# Substitutions in a minibinder against a phage transglycosylase domain

The target was transglycosylase SLT domain 1 from an uncultured Caudovirales phage.

Target sequence: MPAHTEAATRGDCPQHHAILKRYGLPPKIFGPIAYRESRCSFTSISAIRKSTGRPDVGLLQIQGSWKTVTHRVCRLKPNENHIVALTRPDCQLRVAAYLYADGKGLGHWRATSGTHG

Starting binder sequence: DDEDDEFDADFRFIVRLYGDVLSRDQVKALKREIRRVIRREKVPGLDKDDFIIVFLQAAAQLKRAKRRGKPLSRKEVSRLIRKALEALLRAKRR

Computed backbone of the complex, before any changes:
């Protein structure tokens, strides 16, 4: 399956499907979200959001306001910075899985990524 | 400038993330510019998280500019730093 022949037209980050699946994030759902949020990049950092005063971070653009959740879920030491940690695939996807499993599910992404260009 | 005397653990991770865009010297220079703007604008009450967020904002814009072949001028970098600082201060006062 030559993914590179369709890379320009695919909007679903196929290079990340295996790791998404590993963290319980269905690639059929989260692949397109990852493309829309970050163009498939774990190191994507948004502008500082007026509503939170923090950027959104990483493949799935996790809000930088999730400091306590990120510290707990990623098991960060007190002196580790949660924004930097969210650029790591393991921490990004642990937090995303945590949010997906809460009562809002896709609401964490549907409200922010429902319309696409 | 030398690499290790002003560098902490979080900026080591940042160098790995942006190593294709920023050298260690460029990371140090950006840290100095952010400190200079904070001092010049007399920006109060910033913690380490705020500083790192401003750094990441500027680094992301420098990466974007490098991909476009149009490096940002010092004035443009300072403007981006000021905008980020203003947004952070506004959020803290609410």
């Amino acid at each position: 399956m030559p993914a590179h022949t369709e890379a320009a037209t695919r909007g679903d980050c196929p290079q990340h499907h295996a790791i998404l699946k590993r963290y319980g994030l269905p690639p059929k759902i989260f692949g397109p979200i990852a493309y829309r949020e970050s163009r498939c990049s774990f190191t994507s950092i948004s502008a500082i959001r007026k509503s939170t005063g923090r950027p959104d971070v990483g493949l799935l653009q996790i809000q930088g306001s999730w400091k306590t959740v990120t510290h707990r879920v990623c098991r960060l030491k007190p002196n580790e910075n949660h924004i930097v940690a969210l650029t790591r695939p393991d921490c990004q996807l642990r937090v995303a899985a945590y949010l997906y499993a809460d009562g809002k599910g896709l609401g964490h992404w549907r409200a922010t990524s429902g319309t696409h260009g | 400038d030398d690499e290790d005397d002003e560098f902490d653990a979080d900026f080591r991770f940042i160098v790995r993330l942006y190593g294709d865009v920023l050298s260690r010297d460029q990371v140090k220079a950006l840290k100095r510019e952010i400190r200079r703007v904070i001092r010049r604008e007399k920006v109060p009450g910033l913690d380490k998280d705020d500083f790192i967020i401003v750094f990441l904002q500027a680094a992301a814009q420098l990466k974007r500019a490098k991909r476009r072949g149009k490096p940002l001028s010092r004035k443009e970098v300072s403007r981006l730093i000021r905008k980020a600082l203003e947004a952070l201060l506004r959020a803290k006062r609410r």

Every structure described here, and every gain, loss or neutral effect, was computed rather than measured.

## Round 1: K63N

K63N reduced predicted binding. The binder's K63, in helix 3, had only grazed target T43, and the shorter asparagine made no lasting contact. So small a change did not readily explain the loss, and the starting design remained the running best.

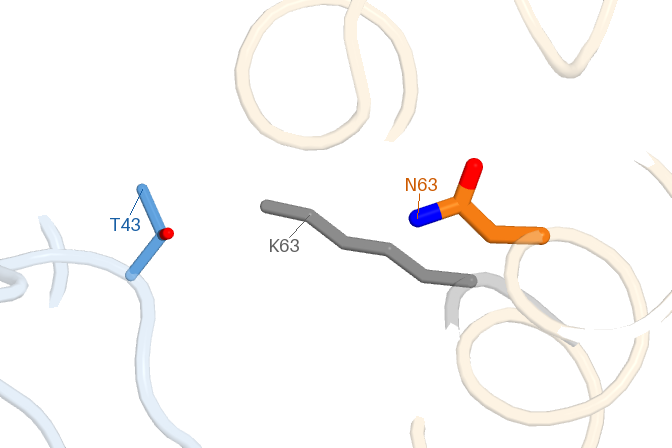
K63N near target T43, with the old side chain gray, the new one orange and target residues blue. Throughout, dashed lines are the polar contacts of just the one model drawn; the text follows the consensus of the predictions, so the two can differ.

## Round 2: D10T/L17I/L88P

With D10T/L17I/L88P, the modelled interface deteriorated sharply. In the binder, D10 had hydrogen-bonded to the backbone of target N81, L17 had rested against target T43 and T87, and L88 against target I48. The variant could not be placed reliably on the target and was dropped. Proline may have disrupted helix 4, but the substitutions were not tested separately.

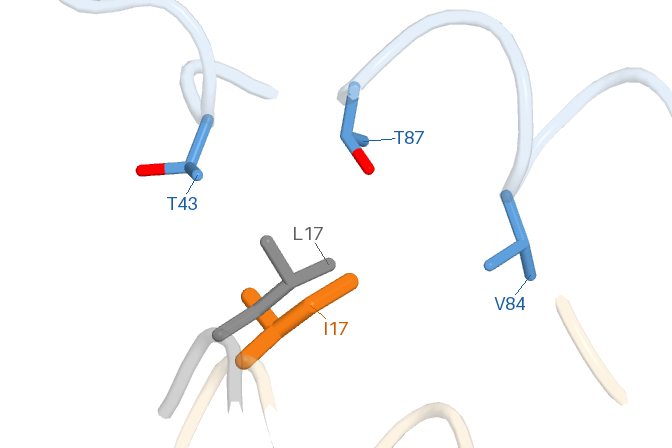
L17I with target T43, V84 and T87.

## Round 3: I53T

I53T was predicted to be helpful and gave a new running best. In helix 3, the isoleucine had touched target I48, R54, P55 and I83; threonine retained I48 and P55. Target R54 gained a salt bridge with binder D47 and lost its unfavorable proximity to binder K92, while binder I52 reached target V84. A smaller, more polar side chain may have let the charged groups around R54 settle more comfortably.

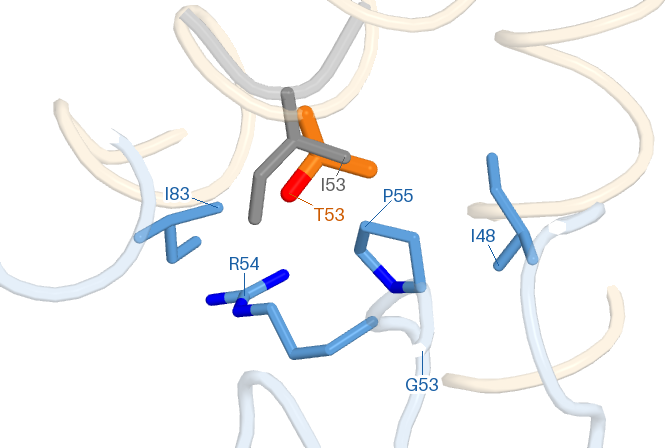
I53T with target I48, G53, R54, P55 and I83.

## Round 4: L88M

Predicted binding fell steeply with L88M, which was discarded. The leucine in helix 4 had lain against target G53, and methionine reached target I48 as well. However, binder D10 and I52 both lost target V84, and binder A91 moved from target K50 to T52. The longer side chain may have won its local contact by shifting the rest of the binder.

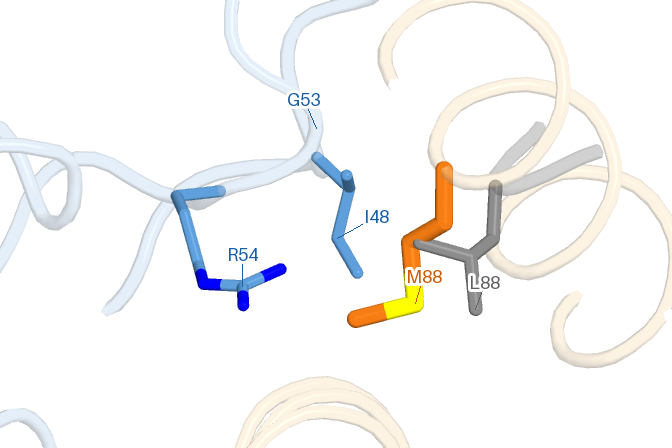
L88M with target I48, G53 and R54.

## Round 5: L17P

L17P was predicted to be harmless but was not retained. Leucine had nestled against target T43 and T87, whereas proline only brushed them, and binder D10 lost contact with target V84. The leucine's packing thus appeared dispensable, and its place at the end of helix 1 may have made proline tolerable.

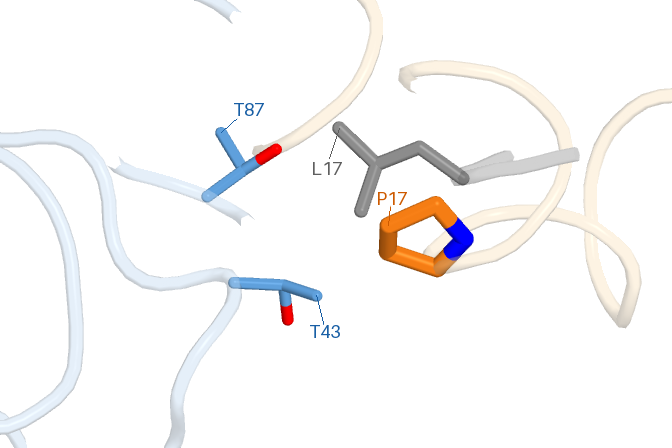
L17P with target T43 and T87.

## Round 6: D49Q/A87L/A91S

D49Q/A87L/A91S was predicted to be very harmful. Binder D49 had formed a salt bridge with target K67 and a hydrogen bond with target N81, while the helix 4 alanines A87 and A91 had touched target I48 and K50, respectively. No dependable arrangement of the complex emerged, and the set was rejected. Losing the charge or crowding I48 with leucine could each have contributed.

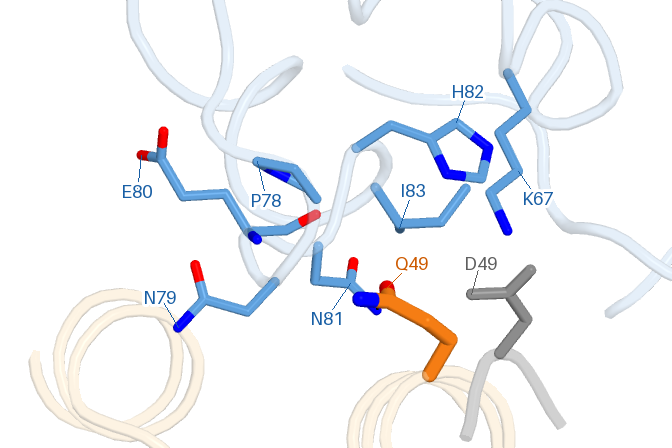
D49Q with target K67, N81 and neighboring residues.

## Round 7: A60R

The modelled interface improved with A60R, which joined the running best. Alanine in helix 3 had simply touched target I45. Arginine hydrogen-bonded to the I45 backbone and extended along target S46 and A47, while binder Q57 switched its backbone hydrogen bond from target S46 to I48. A long, flexible, polar side chain seemed to suit this loop and its accessible backbone.

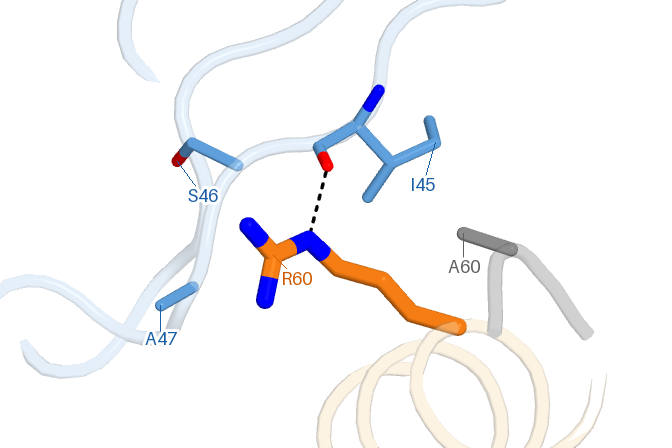
A60R with target I45, S46 and A47.

## Round 8: D49S

D49S lowered predicted binding and was set aside. Serine preserved the hydrogen bond from helix 3 to target N81 but lost both the packing and the salt bridge with target K67. Binder A91 also lost target K50. The result suggested that polarity alone was insufficient here, and that aspartate's negative charge mattered.

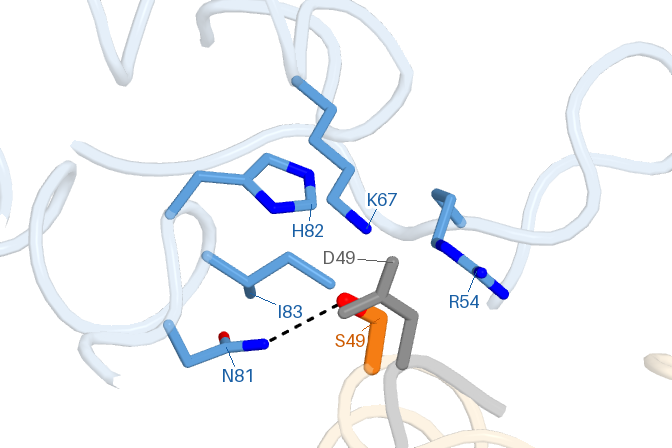
D49S with target R54, K67, N81, H82 and I83.

## Round 9: K63R/L88V/R94Q

Predicted binding improved with K63R/L88V/R94Q, and all three were carried forward. Neither lysine nor arginine at binder position 63 held a persistent contact at this stage. Valine at 88 exchanged leucine's packing against target G53 for glancing contacts with target I48, G53 and R54. Glutamine at the binder's C terminus, like the arginine before it, only skimmed the target near K50. These contacts did not explain the gain, and no single substitution could be credited.

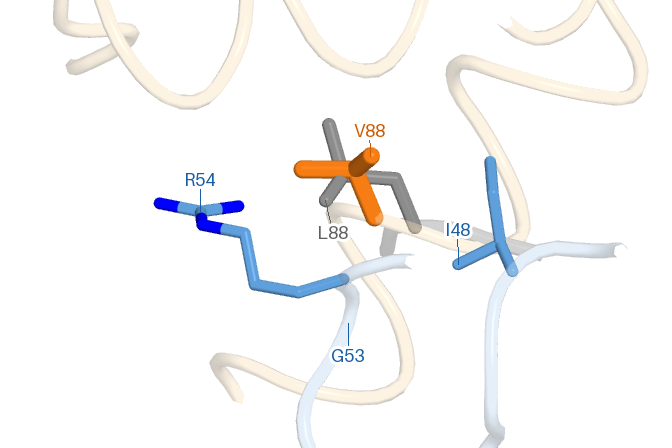
L88V with target I48, G53 and R54.

## Round 10: R60L/A84L/A91K

The modelled interface deteriorated greatly with R60L/A84L/A91K, so none was kept. Leucine at binder position 60 touched target I45 but gave up arginine's hydrogen bond and its reach to S46 and A47. Position 84 remained marginal to target I48. Lysine at 91 turned alanine's faint contacts into packing along target S51, T52 and G53, with a hydrogen bond to the S51 backbone. As in round 4, a larger residue and added contacts in helix 4 accompanied a loss, although here the cause was not isolated.

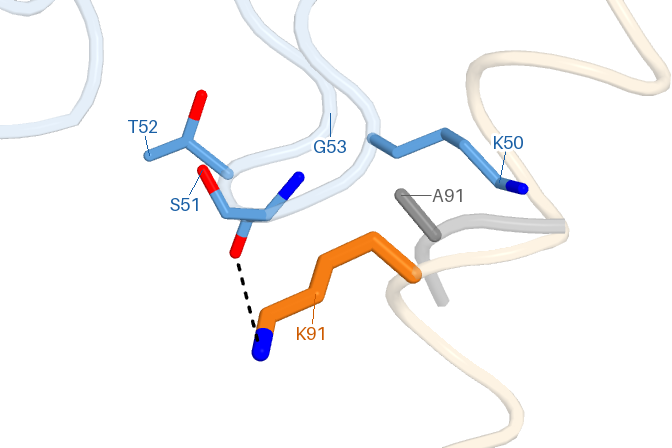
A91K with target K50, S51, T52 and G53.

## Round 11: E41D/I52V/A59L

E41D/I52V/A59L was predicted to be helpful, and this variant became the running best. Binder position 41, in helix 2, stayed off the interface. In helix 3, valine at 52 kept target N81 and V84 and added I83, while leucine at 59 reached target I45, which alanine had not.

Nearby contacts rearranged too. Binder I14 gained target T87 and binder Y18 hydrogen-bonded to the target T43 backbone, while binder D10, F13 and L17 lost packing against target N81, V84 and T43, respectively. A closer hydrophobic fit was a plausible explanation, but the credit belonged to the set.

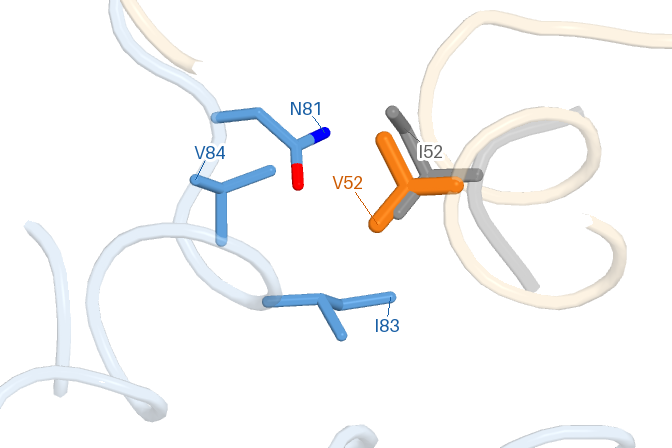
I52V with target N81, I83 and V84.

## Round 12: R12E

R12E left predicted binding essentially unchanged and was not adopted. Neither side chain at this helix 1 position engaged the target, which probably explained why reversing the charge mattered little. Binder I14 lost target V84 without evident cost.

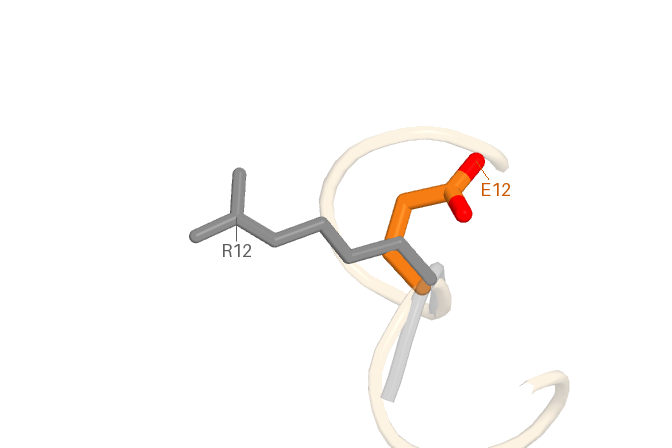
R12E, with no target residue close enough to be drawn.

## Round 13: F13V/K48D/V77I

F13V/K48D/V77I was predicted to be harmless, and the running best stood. Valine at binder position 13 touched target R88 as phenylalanine had, suggesting that the ring was unnecessary. Position 48 still only brushed target N81, and position 77 in helix 4 remained out of contact.

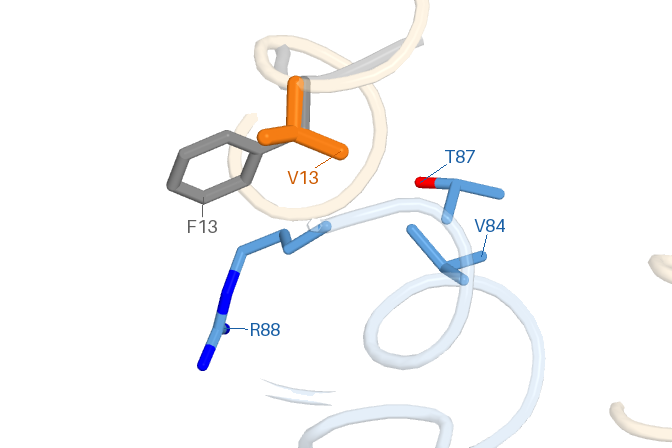
F13V with target V84, T87 and R88.

## Round 14: R36D

Predicted binding was about the same with R36D, which was not carried forward. This helix 2 position had no lasting target contact with either charge, consistent with a site outside the binding surface.

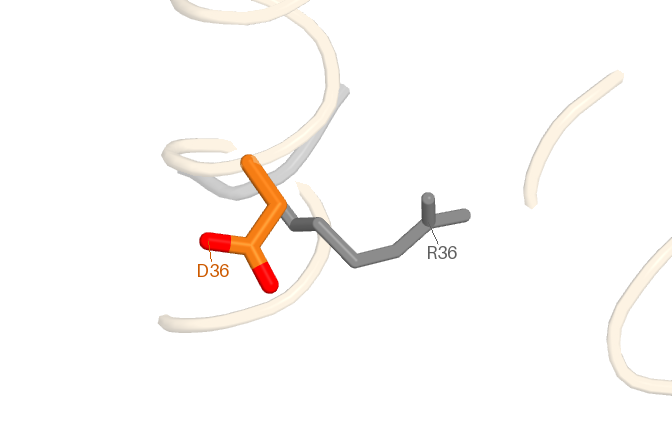
R36D, with no target residue near enough to appear.

## Round 15: R60E

R60E proved neutral in the prediction, and arginine stayed. Glutamate still touched target I45 but lost the backbone hydrogen bond and the contacts with S46 and A47. Binder Y18 released target T43, while binder L17 regained it and binder D10 returned to target N81. These shifts may have compensated. In this background, neither arginine's positive charge nor its hydrogen bond appeared essential.

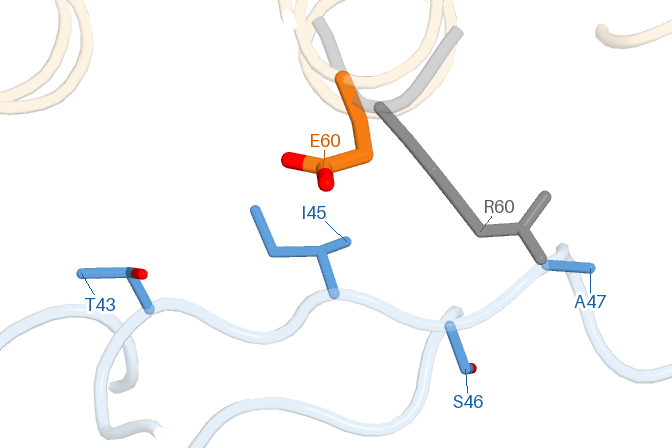
R60E with target T43, I45, S46 and A47.

## Round 16: I34V/K70R/R90E

I34V/K70R/R90E was predicted to be harmful and was dropped. These binder positions, in helix 2, a loop and helix 4, made no sustained target contact before or after. Binder D10 lost its packing against target E80, but that hardly explained the result. An indirect effect on the binder's fold was possible.

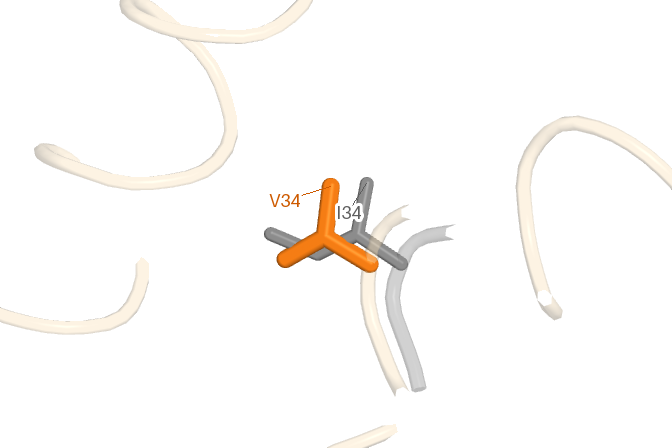
I34V, with no target residue within drawing range.

## Round 17: R60Y

The modelled interface deteriorated with R60Y, leaving the running best in place. Tyrosine lay against target S44 and I45, without arginine's backbone hydrogen bond or its reach to S46 and A47. Binder Q57 lost target A47, and binder R63 lost a hydrogen bond it had by then formed to the target T43 backbone. Since glutamate had been tolerated without arginine's hydrogen bond, the rigid, bulky ring disturbing its neighbors was the likelier cause.

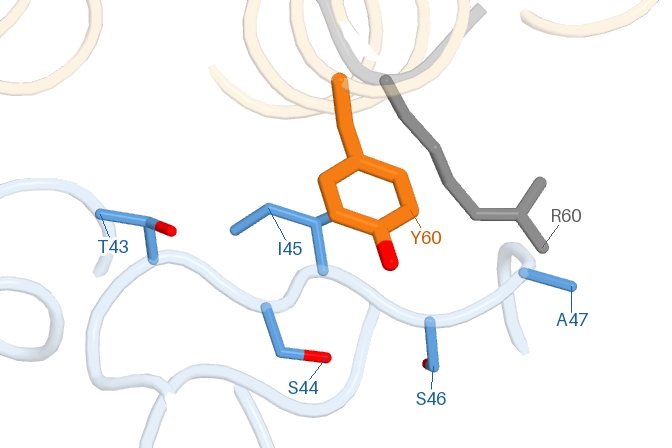
R60Y with target T43, S44, I45, S46 and A47.

## Round 18: K48D

K48D alone made no appreciable difference to predicted binding and was not kept. Both side chains at the start of helix 3 merely skirted target N81. In agreement with round 13, charge seemed unimportant here, unlike at neighboring binder D49.

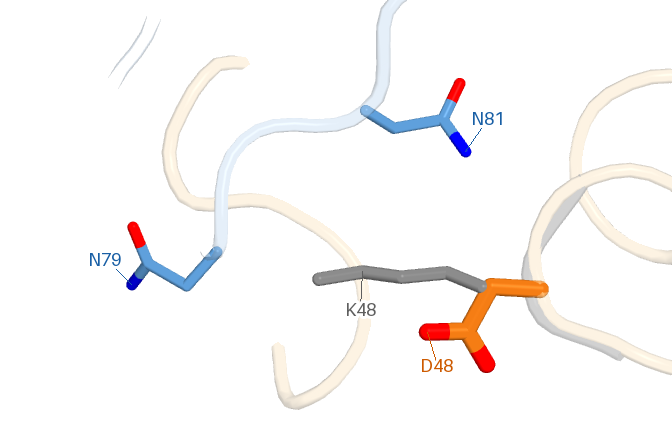
K48D with target N79 and N81.

## Round 19: E6V/Y18F/K48N

Predicted binding held level with E6V/Y18F/K48N, and the set was not adopted. Binder position 6 lost a faint contact with target N79, and position 48 stayed peripheral. In the loop after helix 1, phenylalanine preserved tyrosine's packing against target T43, I45 and T87 but lacked its hydrogen bond to the T43 backbone. The hydroxyl therefore seemed dispensable, at least in this combination.

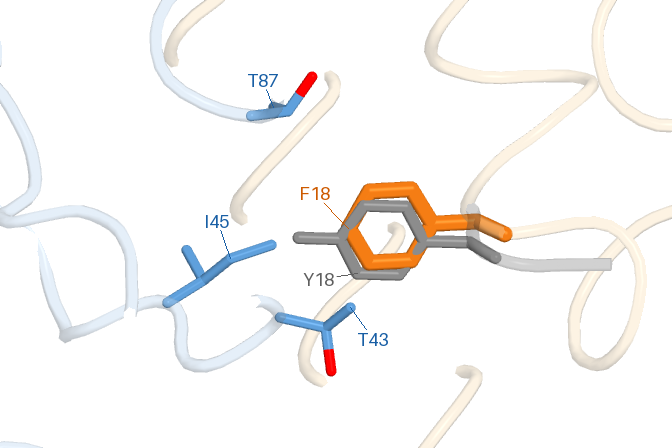
Y18F with target T43, I45 and T87.

## The final design: E41D/I52V/I53T/A59L/A60R/K63R/L88V/R94Q

The best design overall came from round 11 and included the substitutions from rounds 3, 7 and 9. Its predicted binding was far better than that of the starting design, and its interface was modelled with confidence.

Final binder sequence: DDEDDEFDADFRFIVRLYGDVLSRDQVKALKREIRRVIRRDKVPGLDKDDFVTVFLQALRQLRRAKRRGKPLSRKEVSRLIRKALEAVLRAKRQ

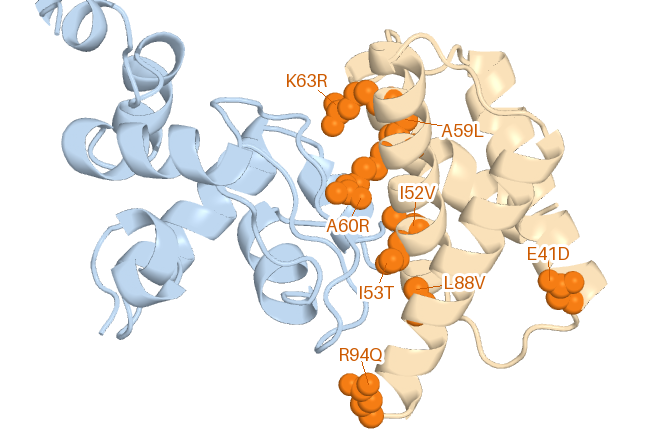
The final complex, with the target pale blue, the binder pale orange and side chains that differ from the start as orange spheres.

## What the predictions favored

The predictions favored an interface carried by binder helix 3, with acidic side chains facing the target's basic ones: D49 against target K67, and D47 and D50 against target R54. Of these, only D49 was varied, and serine was an inadequate replacement. Threonine was preferred to isoleucine at binder position 53, beside target I48 and P55.

Hydrophobic packing came from binder V52, L56 and L59 against target I83, V84, T87 and I45, supported by F11, I14 and an aromatic ring at position 18. Along the target loop from T43 to I48, the favored design used long polar side chains, Q57, R60 and R63, to hydrogen-bond to the backbone. At position 60, arginine was preferred to alanine, and glutamate later did about as well.

The predictions argued against tyrosine at binder position 60, asparagine at 63, methionine at 88 and removing the charge at 49. More tentatively, since the other evidence came from combined substitutions, they favored avoiding proline and added bulk in helix 4, keeping small residues such as A87, V88 and A91 opposite the target loop from I48 to G53.